# Fitting an antibody to a barstar domain protein

How do you grip a surface where greasy side chains, charges of both signs and exposed backbone lie side by side? Nonpolar groups gain from being covered, while polar groups need a partner for the water they lose. That is the problem posed by our target, a barstar (barnase inhibitor) domain-containing protein. Every structure and outcome here is computed, not measured.

Here is the target: MTELQDEAIRLGQHFLYAHCLAGLTKQQVLATISESFLFPKSLSKNLEALRVCLTETMFKAGPQTGFLVVLEQLPNTQKFDKEARETLLDVFRDAADYWAEKKVPFRVFYSFV

And our starting antibody Fv: VH: QVQLQESGPGLVKPSETLSLTCTVSGFSALLIILHWVRQAPGKGLEWLGVINQFGRTRYNTPFTSRLTISVDTSKNQFSLKLSSVTAADTAVYYCARSVDFAFLHWGQGTLVTVSS VL: EIVLTQSPDFQSVTPKEKVTITCRASQSFDDGLHWYQQKPDQSPKLLIKHVSTLASGIPSRFSGSGSGTDFTLTINSLEAEDAATYYCQQTDTYPYTFGQGTKLEIK

Here is the predicted structure of the unmutated complex.
């Protein structure tokens, strides 16, 4: 964690970090990510909106040097099941593809409970 | 328990830079989304900006050219700098931690007076 | 920017009565509406988060409701310790904004 943050600072990249509390629902996981990334709550209420925030919204904010994303302690519960996890991670995969086309590094690291 | 404490000079001269520190104890700054809020004497609360644990910021529109919020995780500290101050910047300054967007933990506040 | 206008600005209330404070937004938003209590010379204290959820340790005489542009904080059976200034806040969009405050005094 500290090593990844130090690397992002050294490279001048955005360090996007979210740490999930125990027992979160899908909406609460999304809210945690949105708050930690400082995305507007109203524009990041669902997975499609989060995808837009990670791509088009960041692109319109100006030149980007890169992104290092860390999602810690993603839930594995009835409230946040395998399908919810996979669709969330698909959003970050889509964001990585978006930025790869623009030659901007976008790396994602995640852990589960 | 999470505790936040603001510190800095209580008096700043006009046109100079106001500089404050928010020290975190009982919790790591790496897990904190930190806001600065101020309150002019006898007035309401004004949100200044937010910083996440790795230095990404958002500032309230009137302050975008004068405000810098930063974090030093090795010192478990957040900082605020407001340049070119005037008497209108006299206020009690608070740091506050948000959880699920609500401001759950607040510092005690520190009064900064801008005067010659 | 979403402007929050509270009503009333000031209210003097008899103990044990019901108090209603309103917060009206200049634009509709979802549920990022929070209420804070601030006593003289103290920091604000979170009362209610996301319109209607009581923060930990807050007495059940406090409740919140509303949606869209109209939100309400209710204090059932007012107690002397509830004399304070109350603020609503929205965190749905940047910049975050507070209402101008409602000062509540006990008769």
């Amino acid at each position: 964690m500290t090593e990844l943050q130090d690397e992002a600072i050294r490279l001048g990249q955005h360090f996007l970090y979210a740490h999930c509390l125990a027992g979160l629902t899908k909406q609460q996981v999304l809210a945690t990510i949105s708050e930690s990334f400082l995305f507007p709550k109203s524009l990041s209420k669902n997975l499609e909106a989060l995808r837009v925030c990670l791509t088009e919204t960041m692109f319109k904010a100006g030149p980007q040097t890169g992104f290092l994303v860390v999602l810690e302690q993603l839930p594995n519960t009835q409230k946040f099941d395998k399908e919810a996890r996979e669709t969330l991670l698909d959003v970050f995969r889509d964001a990585a593809d978006y930025w790869a086309e623009k030659k901007v590094p976008f790396r994602v690291f995640y852990s589960f409970v | 328990q999470v505790q936040l404490q603001e510190s800095g000079p209580g008096l700043v001269k006009p046109s100079e830079t106001l500089s404050l520190t928010c020290t975190v104890s009982g919790f790591s700054a790496l897990l904190i989304i930190l806001h600065w809020v101020r309150q002019a004497p006898g007035k309401g609360l004004e949100w200044l900006g937010v910083i996440n644990q790795f230095g990404r910021t958002r500032y309230n529109t009137p302050f975008t050219s004068r405000l810098t919020i930063s974090v030093d995780t090795s010192k478990n500290q957040f900082s605020l700098k407001l340049s070119s101050v005037t008497a209108a910047d006299t206020a009690v300054y608070y740091c506050a931690r948000s959880v699920d967007f609500a401001f759950l933990h607040w510092g005690q506040g520190t009064l900064v007076t801008v005067s010659s | 920017e979403i402007v929050l206008t509270q009503s009333p600005d000031f209210q003097s209330v008899t103990p044990k009565e019901k108090v209603t404070i309103t917060c009206r937004a200049s634009q509709s938003f979802d549920d990022g509406l929070h209420w804070y209590q601030q006593k003289p010379d103290q920091s604000p204290k979170l009362l209610i988060k996301h319109v209607s959820t009581l923060a930990s340790g807050i007495p059940s005489r406090f409740s919140g409701s509303g949606s869209g542009t109209d939100f309400t904080l209710t204090i059932n059976s007012l107690e002397a310790e509830d004399a304070a200034t109350y603020y609503c806040q929205q965190t749905d969009t940047y910049p975050y904004t507070f209402g101008q405050g409602t000062k509540l005094e006990i008769k």

Binder residues carry HC or LC, for heavy or light chain, and unprefixed residues are the target's. Numbering runs sequentially along each chain. Each trial modifies the best design so far and is judged against it, and swaps carry forward only when I say so.

## HC Phe101→Lys

Think of HC Phe101→Lys as a major downgrade to predicted binding. The phenylalanine, in CDR-H3, rests against the target's Ala31, Ser34, Glu35 and Lys41, and its backbone hydrogen-bonds to Glu35. With lysine, the binder cannot be placed reliably. Presumably a flexible cation replaces that broad ring poorly, especially beside Lys41.

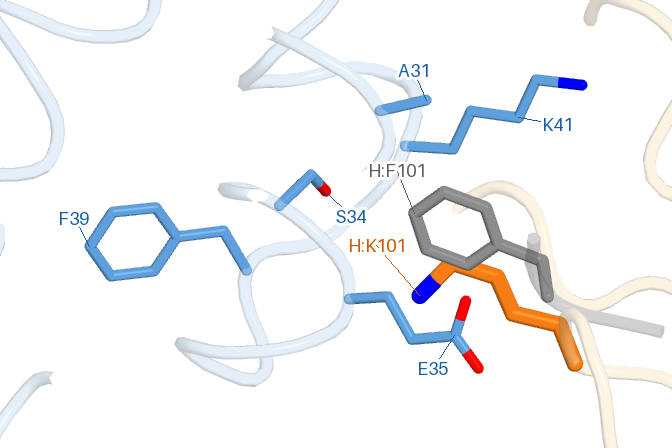
HC Phe101→Lys near Ala31, Glu35 and Lys41, with the old side chain gray, the new orange and target residues blue. Dashes in these pictures mark polar contacts in a single prediction; the text counts only contacts that most of the models share.

## LC Gly32→Lys + LC Tyr94→Phe

With LC Gly32→Lys + LC Tyr94→Phe, the binder is predicted to bind far less readily. The glycine only grazes Lys41, while the CDR-L3 tyrosine covers Leu38 and Pro40 and hydrogen-bonds to Leu38's backbone. No trustworthy complex emerges afterward. The added charge or the missing hydroxyl could be responsible.

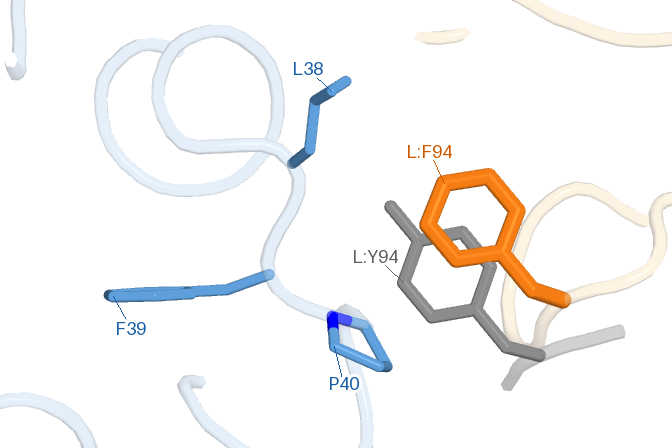
LC Tyr94→Phe beside Leu38, Phe39 and Pro40.

## HC Leu34→Ile + HC Phe101→Leu

Modelled engagement of the target wanes with HC Leu34→Ile + HC Phe101→Leu. HC position 34 makes no lasting contact either way. HC Leu101 keeps Glu35 and Lys41 but loses Ala31 and Ser34, suggesting it covers too little of the helix. Meanwhile, HC Asp100 comes near the like-charged Glu35, and HC Asn52 slips off Leu38.

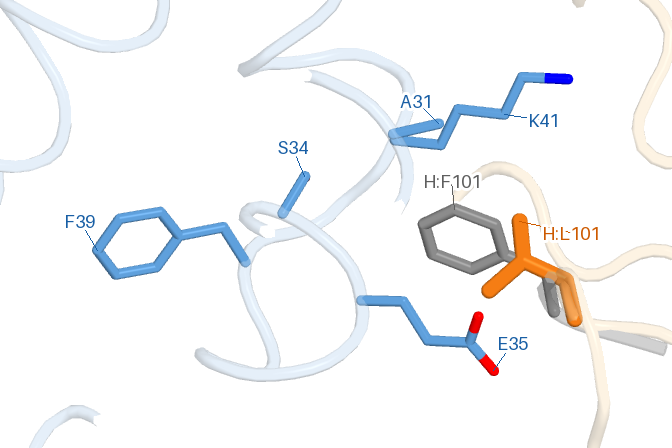
HC Phe101→Leu with Ala31, Ser34, Glu35 and Lys41.

## LC Asp30→Trp + LC Asp31→Tyr

The binder with LC Asp30→Trp + LC Asp31→Tyr is a weaker predicted hit. These CDR-L1 aspartates form salt bridges to Lys45 and Lys41, respectively. The aromatics lean on that same patch, but both bridges vanish, as does the one from LC Asp92 to Lys41. Packing apparently fails to repay the lost charge pairing.

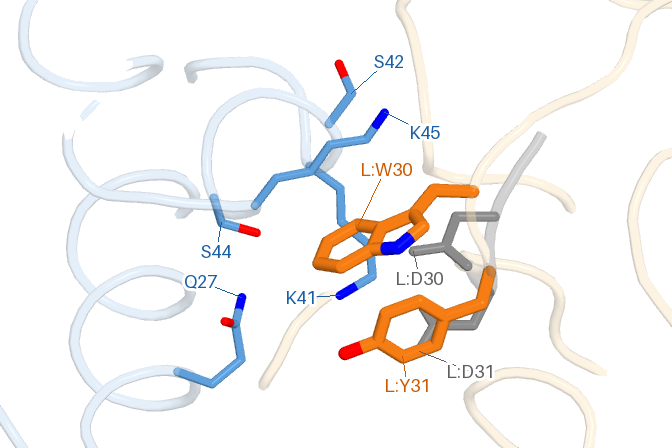
LC Asp30→Trp + LC Asp31→Tyr near Lys41, Ser44 and Lys45.

## LC Thr91→Tyr + LC Tyr94→Ile

The LC Thr91→Tyr + LC Tyr94→Ile mutant is expected to bind far less avidly. A threonine that merely brushes Lys41 becomes bulky, and the ring and hydroxyl facing Leu38 disappear. The resulting arrangement is uncertain, and we cannot separate crowding from lost contact.

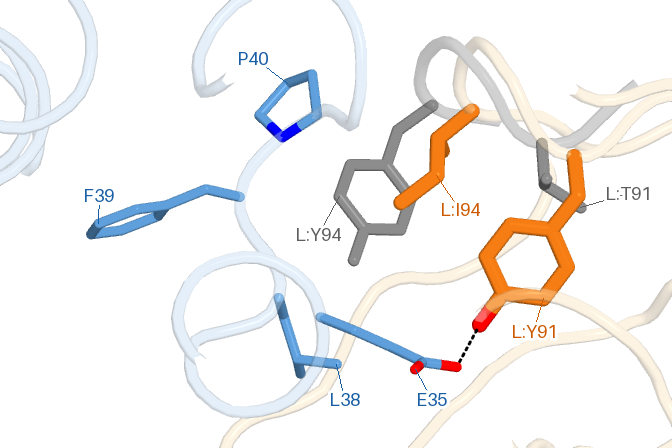
LC Thr91→Tyr + LC Tyr94→Ile with Glu35, Leu38 and Pro40.

## HC Asp100→Leu

Picture the HC Asp100→Leu variant, which is predicted to associate more readily than the best design so far. The aspartate offers only a backbone hydrogen bond to Glu35. Leucine keeps it and adds packing against Gln28, Ala31 and Thr32. Covering this helix probably helps, as may removing a negative charge near Glu35. We keep this swap.

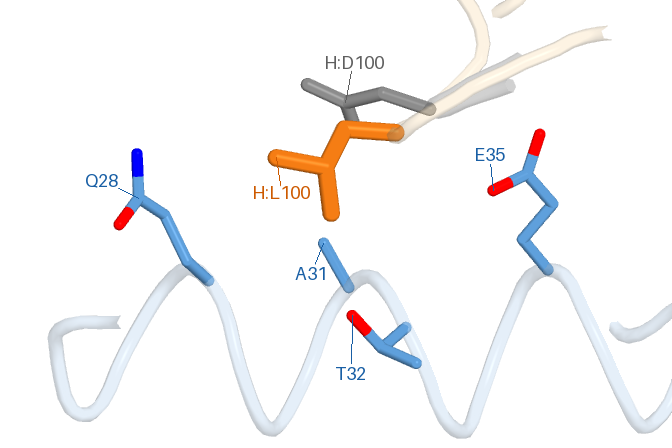
HC Asp100→Leu beside Gln28, Ala31, Thr32 and Glu35.

## HC Val50→Phe

Think of HC Val50→Phe as a severe downgrade to computed binding. This CDR-H2 valine sits against Leu38, and with phenylalanine no dependable fit appears. Both are nonpolar, so the likely trouble is too little room for a ring.

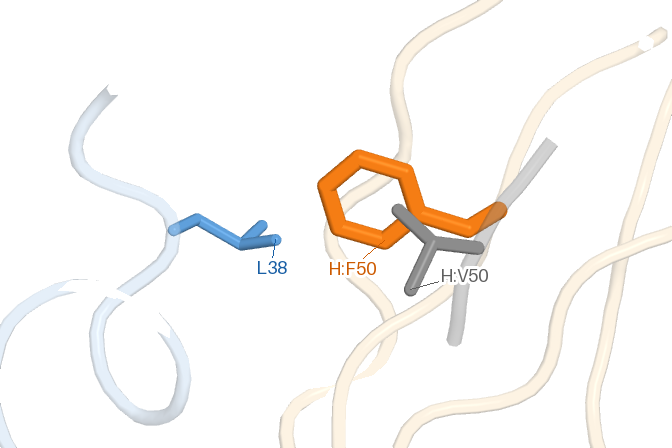
HC Val50→Phe next to Leu38.

## HC Asn52→Glu + HC Ser98→Arg

After HC Asn52→Glu + HC Ser98→Arg, the antibody is expected to bind much less readily. The asparagine hydrogen-bonds to Ser36's backbone, and the serine to Glu35. The variant has no convincing placement. Perhaps long, charged side chains cannot reproduce these close polar contacts, though either swap could be at fault.

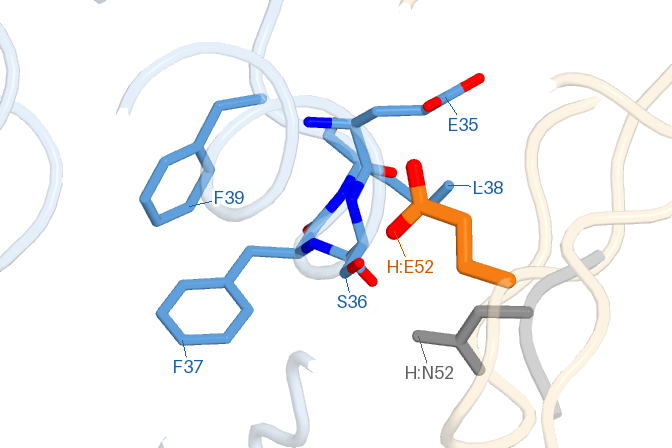
HC Asn52→Glu, laid onto the earlier design's pose, near Glu35, Ser36 and Leu38.

## HC Phe101→Ile + LC Thr93→Arg

Predicted engagement falls sharply with HC Phe101→Ile + LC Thr93→Arg. Isoleucine gives up Ala31 and Ser34, while the arginine, like the threonine, hardly reaches Ser42. HC Leu100 also loses Ala31 and Thr32, and LC Tyr94 its hydrogen bond to Leu38. The disturbance seems to spread to neighbours in both loops.

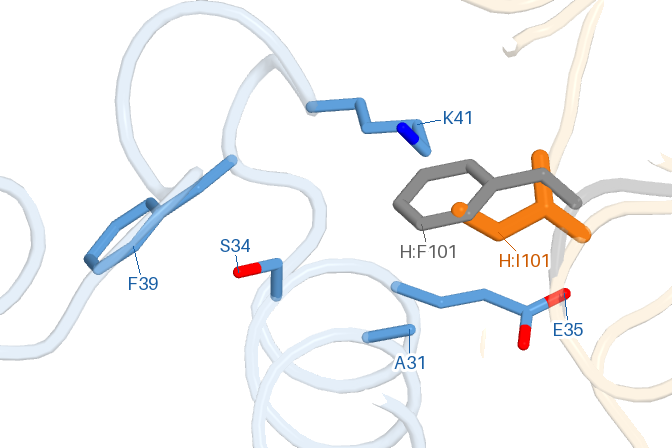
HC Phe101→Ile among Ala31, Ser34, Glu35 and Lys41.

## HC Ser98→Lys + HC Phe101→Thr

HC Ser98→Lys + HC Phe101→Thr gives a much weaker predicted hit. Both original residues engage Glu35, the serine through a hydrogen bond and the phenylalanine through its ring and backbone. Lysine might in principle pair with that glutamate, but no credible complex supports the idea.

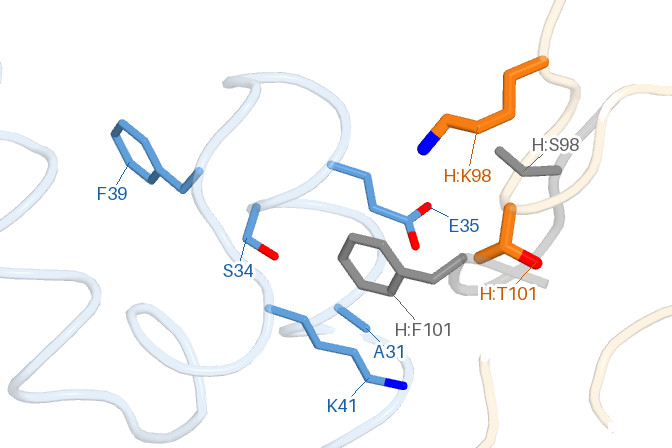
HC Ser98→Lys + HC Phe101→Thr near Ser34, Glu35 and Lys41.

## HC Leu100→Asn + HC Phe101→Leu

The HC Leu100→Asn + HC Phe101→Leu mutant is predicted to bind far less avidly. Asparagine trades packing on Gln28, Ala31 and Thr32 for a hydrogen bond to Thr32, and HC Leu101 again misses Ala31 and Ser34. Both backbone bonds to Glu35 survive, which points to lost side-chain packing as the cost.

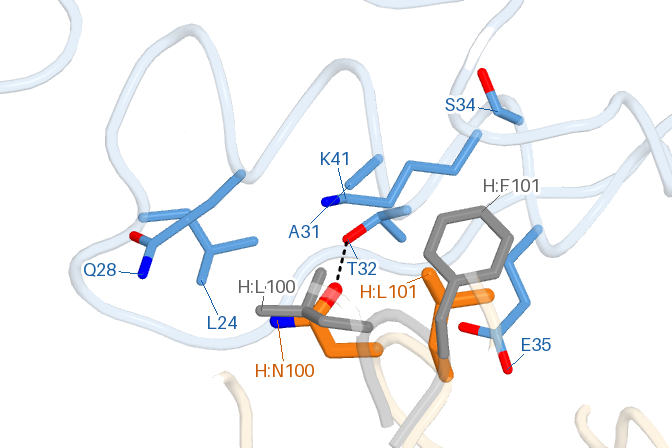
HC Leu100→Asn + HC Phe101→Leu with Gln28, Ala31, Thr32 and Glu35.

## HC Leu31→Tyr

Now picture the HC Leu31→Tyr variant, modelled to associate about as readily as the best design so far. This CDR-H1 leucine touches Tyr17 and His19 on a target strand. Tyrosine retains only His19, while HC Phe54 picks up Met1. It looks like an even trade, and leucine stays.

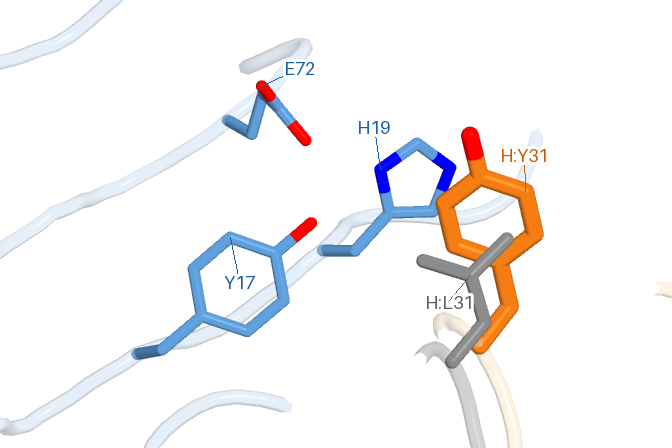
HC Leu31→Tyr beside Tyr17, His19 and Glu72.

## HC Phe54→Tyr

Think of HC Phe54→Tyr as neutral for predicted binding. Either ring lies against Gln5, Phe15 and Tyr17, and tyrosine also reaches Met1. The shared aromatic ring seems to do the work, so we stay with phenylalanine.

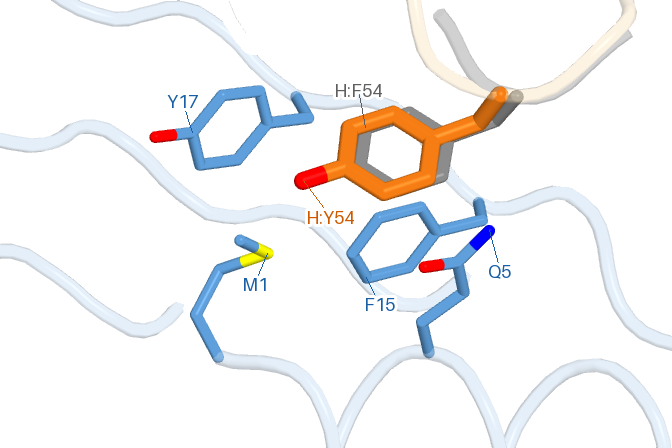
HC Phe54→Tyr with Met1, Gln5, Phe15 and Tyr17.

## HC Ala29→Ser + HC Arg56→Tyr

With HC Ala29→Ser + HC Arg56→Tyr, the binder is predicted to bind more readily. HC position 29 has no stable contact before or after. In CDR-H2, the arginine leans on Leu38, whereas tyrosine meets His14 and Phe15 and hydrogen-bonds to Phe15's backbone. That hold on the strand plausibly outweighs HC Leu31 and HC Gln53 losing their packing on Tyr17, although neither swap is tested alone. Both carry forward.

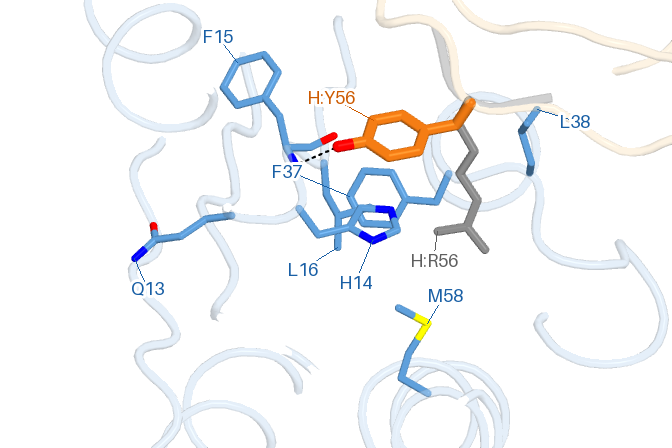
HC Arg56→Tyr near His14, Phe15 and Leu38.

## HC Leu30→Gly + HC Val99→Glu

Computed engagement intensifies with HC Leu30→Gly + HC Val99→Glu. Glycine gives up leucine's contact with Met1 and just skims His19 and Leu21. Glutamate settles against Leu21, which valine scarcely reaches. HC Leu31 also shifts from His19 to Tyr17 and Ser36. The loops may be seating differently, but these contacts do not clearly explain the gain. We keep both swaps.

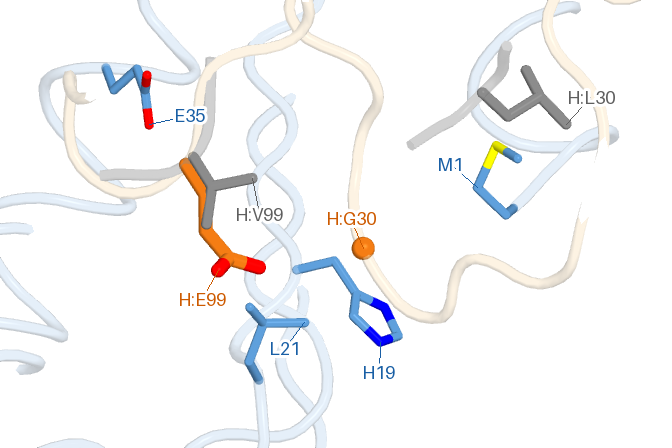
HC Leu30→Gly + HC Val99→Glu with Met1, His19, Leu21 and Glu35.

## HC Phe101→Arg + LC Asp30→Trp

The binder with HC Phe101→Arg + LC Asp30→Trp is a far weaker predicted hit. Arginine holds none of the ring's contacts. LC Asp30 by now only grazes Lys45, and the tryptophan lands on His19 and Leu21 instead. The whole binder sits differently, possibly because its CDR-H3 anchor is gone.

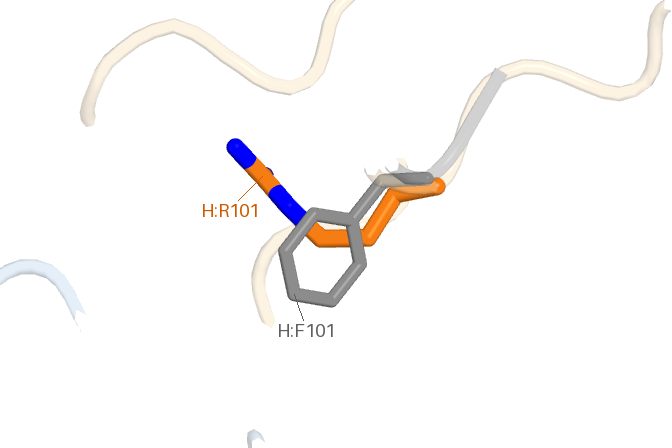
HC Phe101→Arg, with the old binder laid onto the new pose and no target residue close enough to draw.

## HC Ser29→Tyr + HC Tyr56→Thr

The HC Ser29→Tyr + HC Tyr56→Thr mutant is expected to bind less avidly. HC position 29 stays at the fringe, near His19. Threonine falls back on Leu38, giving up His14, Phe15 and the backbone hydrogen bond. This supports, without proving, a role for HC Tyr56 on the strand.

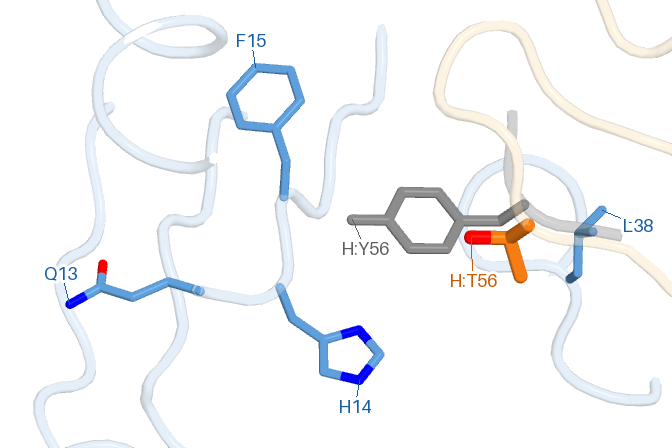
HC Tyr56→Thr beside His14, Phe15 and Leu38.

## HC Arg58→Ile + HC Phe101→Asn

Picture the HC Arg58→Ile + HC Phe101→Asn variant, predicted to associate less readily. Isoleucine still touches Leu38 but lacks arginine's hydrogen bond to its backbone. Asparagine keeps the backbone bond to Glu35 and none of the ring's packing, and HC Tyr56 stops packing on Phe15. Any of these losses could contribute.

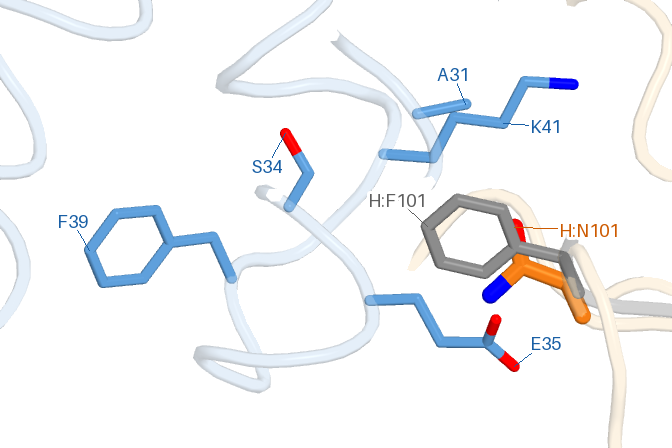
HC Phe101→Asn near Ala31, Ser34, Glu35 and Lys41.

## What this target wants

The best design overall carries HC Ala29→Ser + HC Leu30→Gly + HC Arg56→Tyr + HC Val99→Glu + HC Asp100→Leu. Its predicted binding is far better than the start's, and its interface is modelled with confidence.

Here is its sequence: VH: QVQLQESGPGLVKPSETLSLTCTVSGFSSGLIILHWVRQAPGKGLEWLGVINQFGYTRYNTPFTSRLTISVDTSKNQFSLKLSSVTAADTAVYYCARSELFAFLHWGQGTLVTVSS VL: EIVLTQSPDFQSVTPKEKVTITCRASQSFDDGLHWYQQKPDQSPKLLIKHVSTLASGIPSRFSGSGSGTDFTLTINSLEAEDAATYYCQQTDTYPYTFGQGTKLEIK

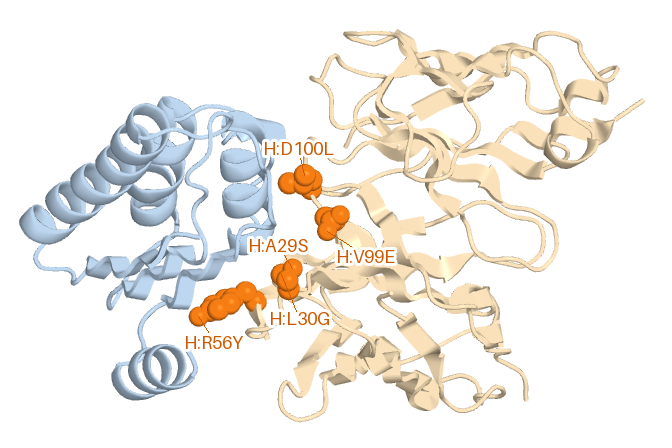
The final complex, with the target pale blue, the binder pale orange and side chains that differ from the start as orange spheres.

So what do the predictions favor? On the helix around Glu35, they favor nonpolar cover from HC Leu100 and HC Phe101, whose backbones join HC Ser98 in hydrogen-bonding to that glutamate. Every variant lacking this phenylalanine fares worse, though only lysine is tested alone. Along the strand, they favor aromatics: phenylalanine or tyrosine at HC 54, and tyrosine at HC 56. HC Gly30 and HC Glu99 are supported only as a pair.

Around Leu38, the preference is for compact HC Val50, with HC Asn52, HC Arg58 and LC Tyr94 satisfying the target's backbone. Facing Lys41, it is for the acids LC Asp31 and LC Asp92.

The predictions argue against bulk at HC 50, against trading the CDR-L1 acids for aromatics, and against smaller or charged replacements for the ring at HC 101.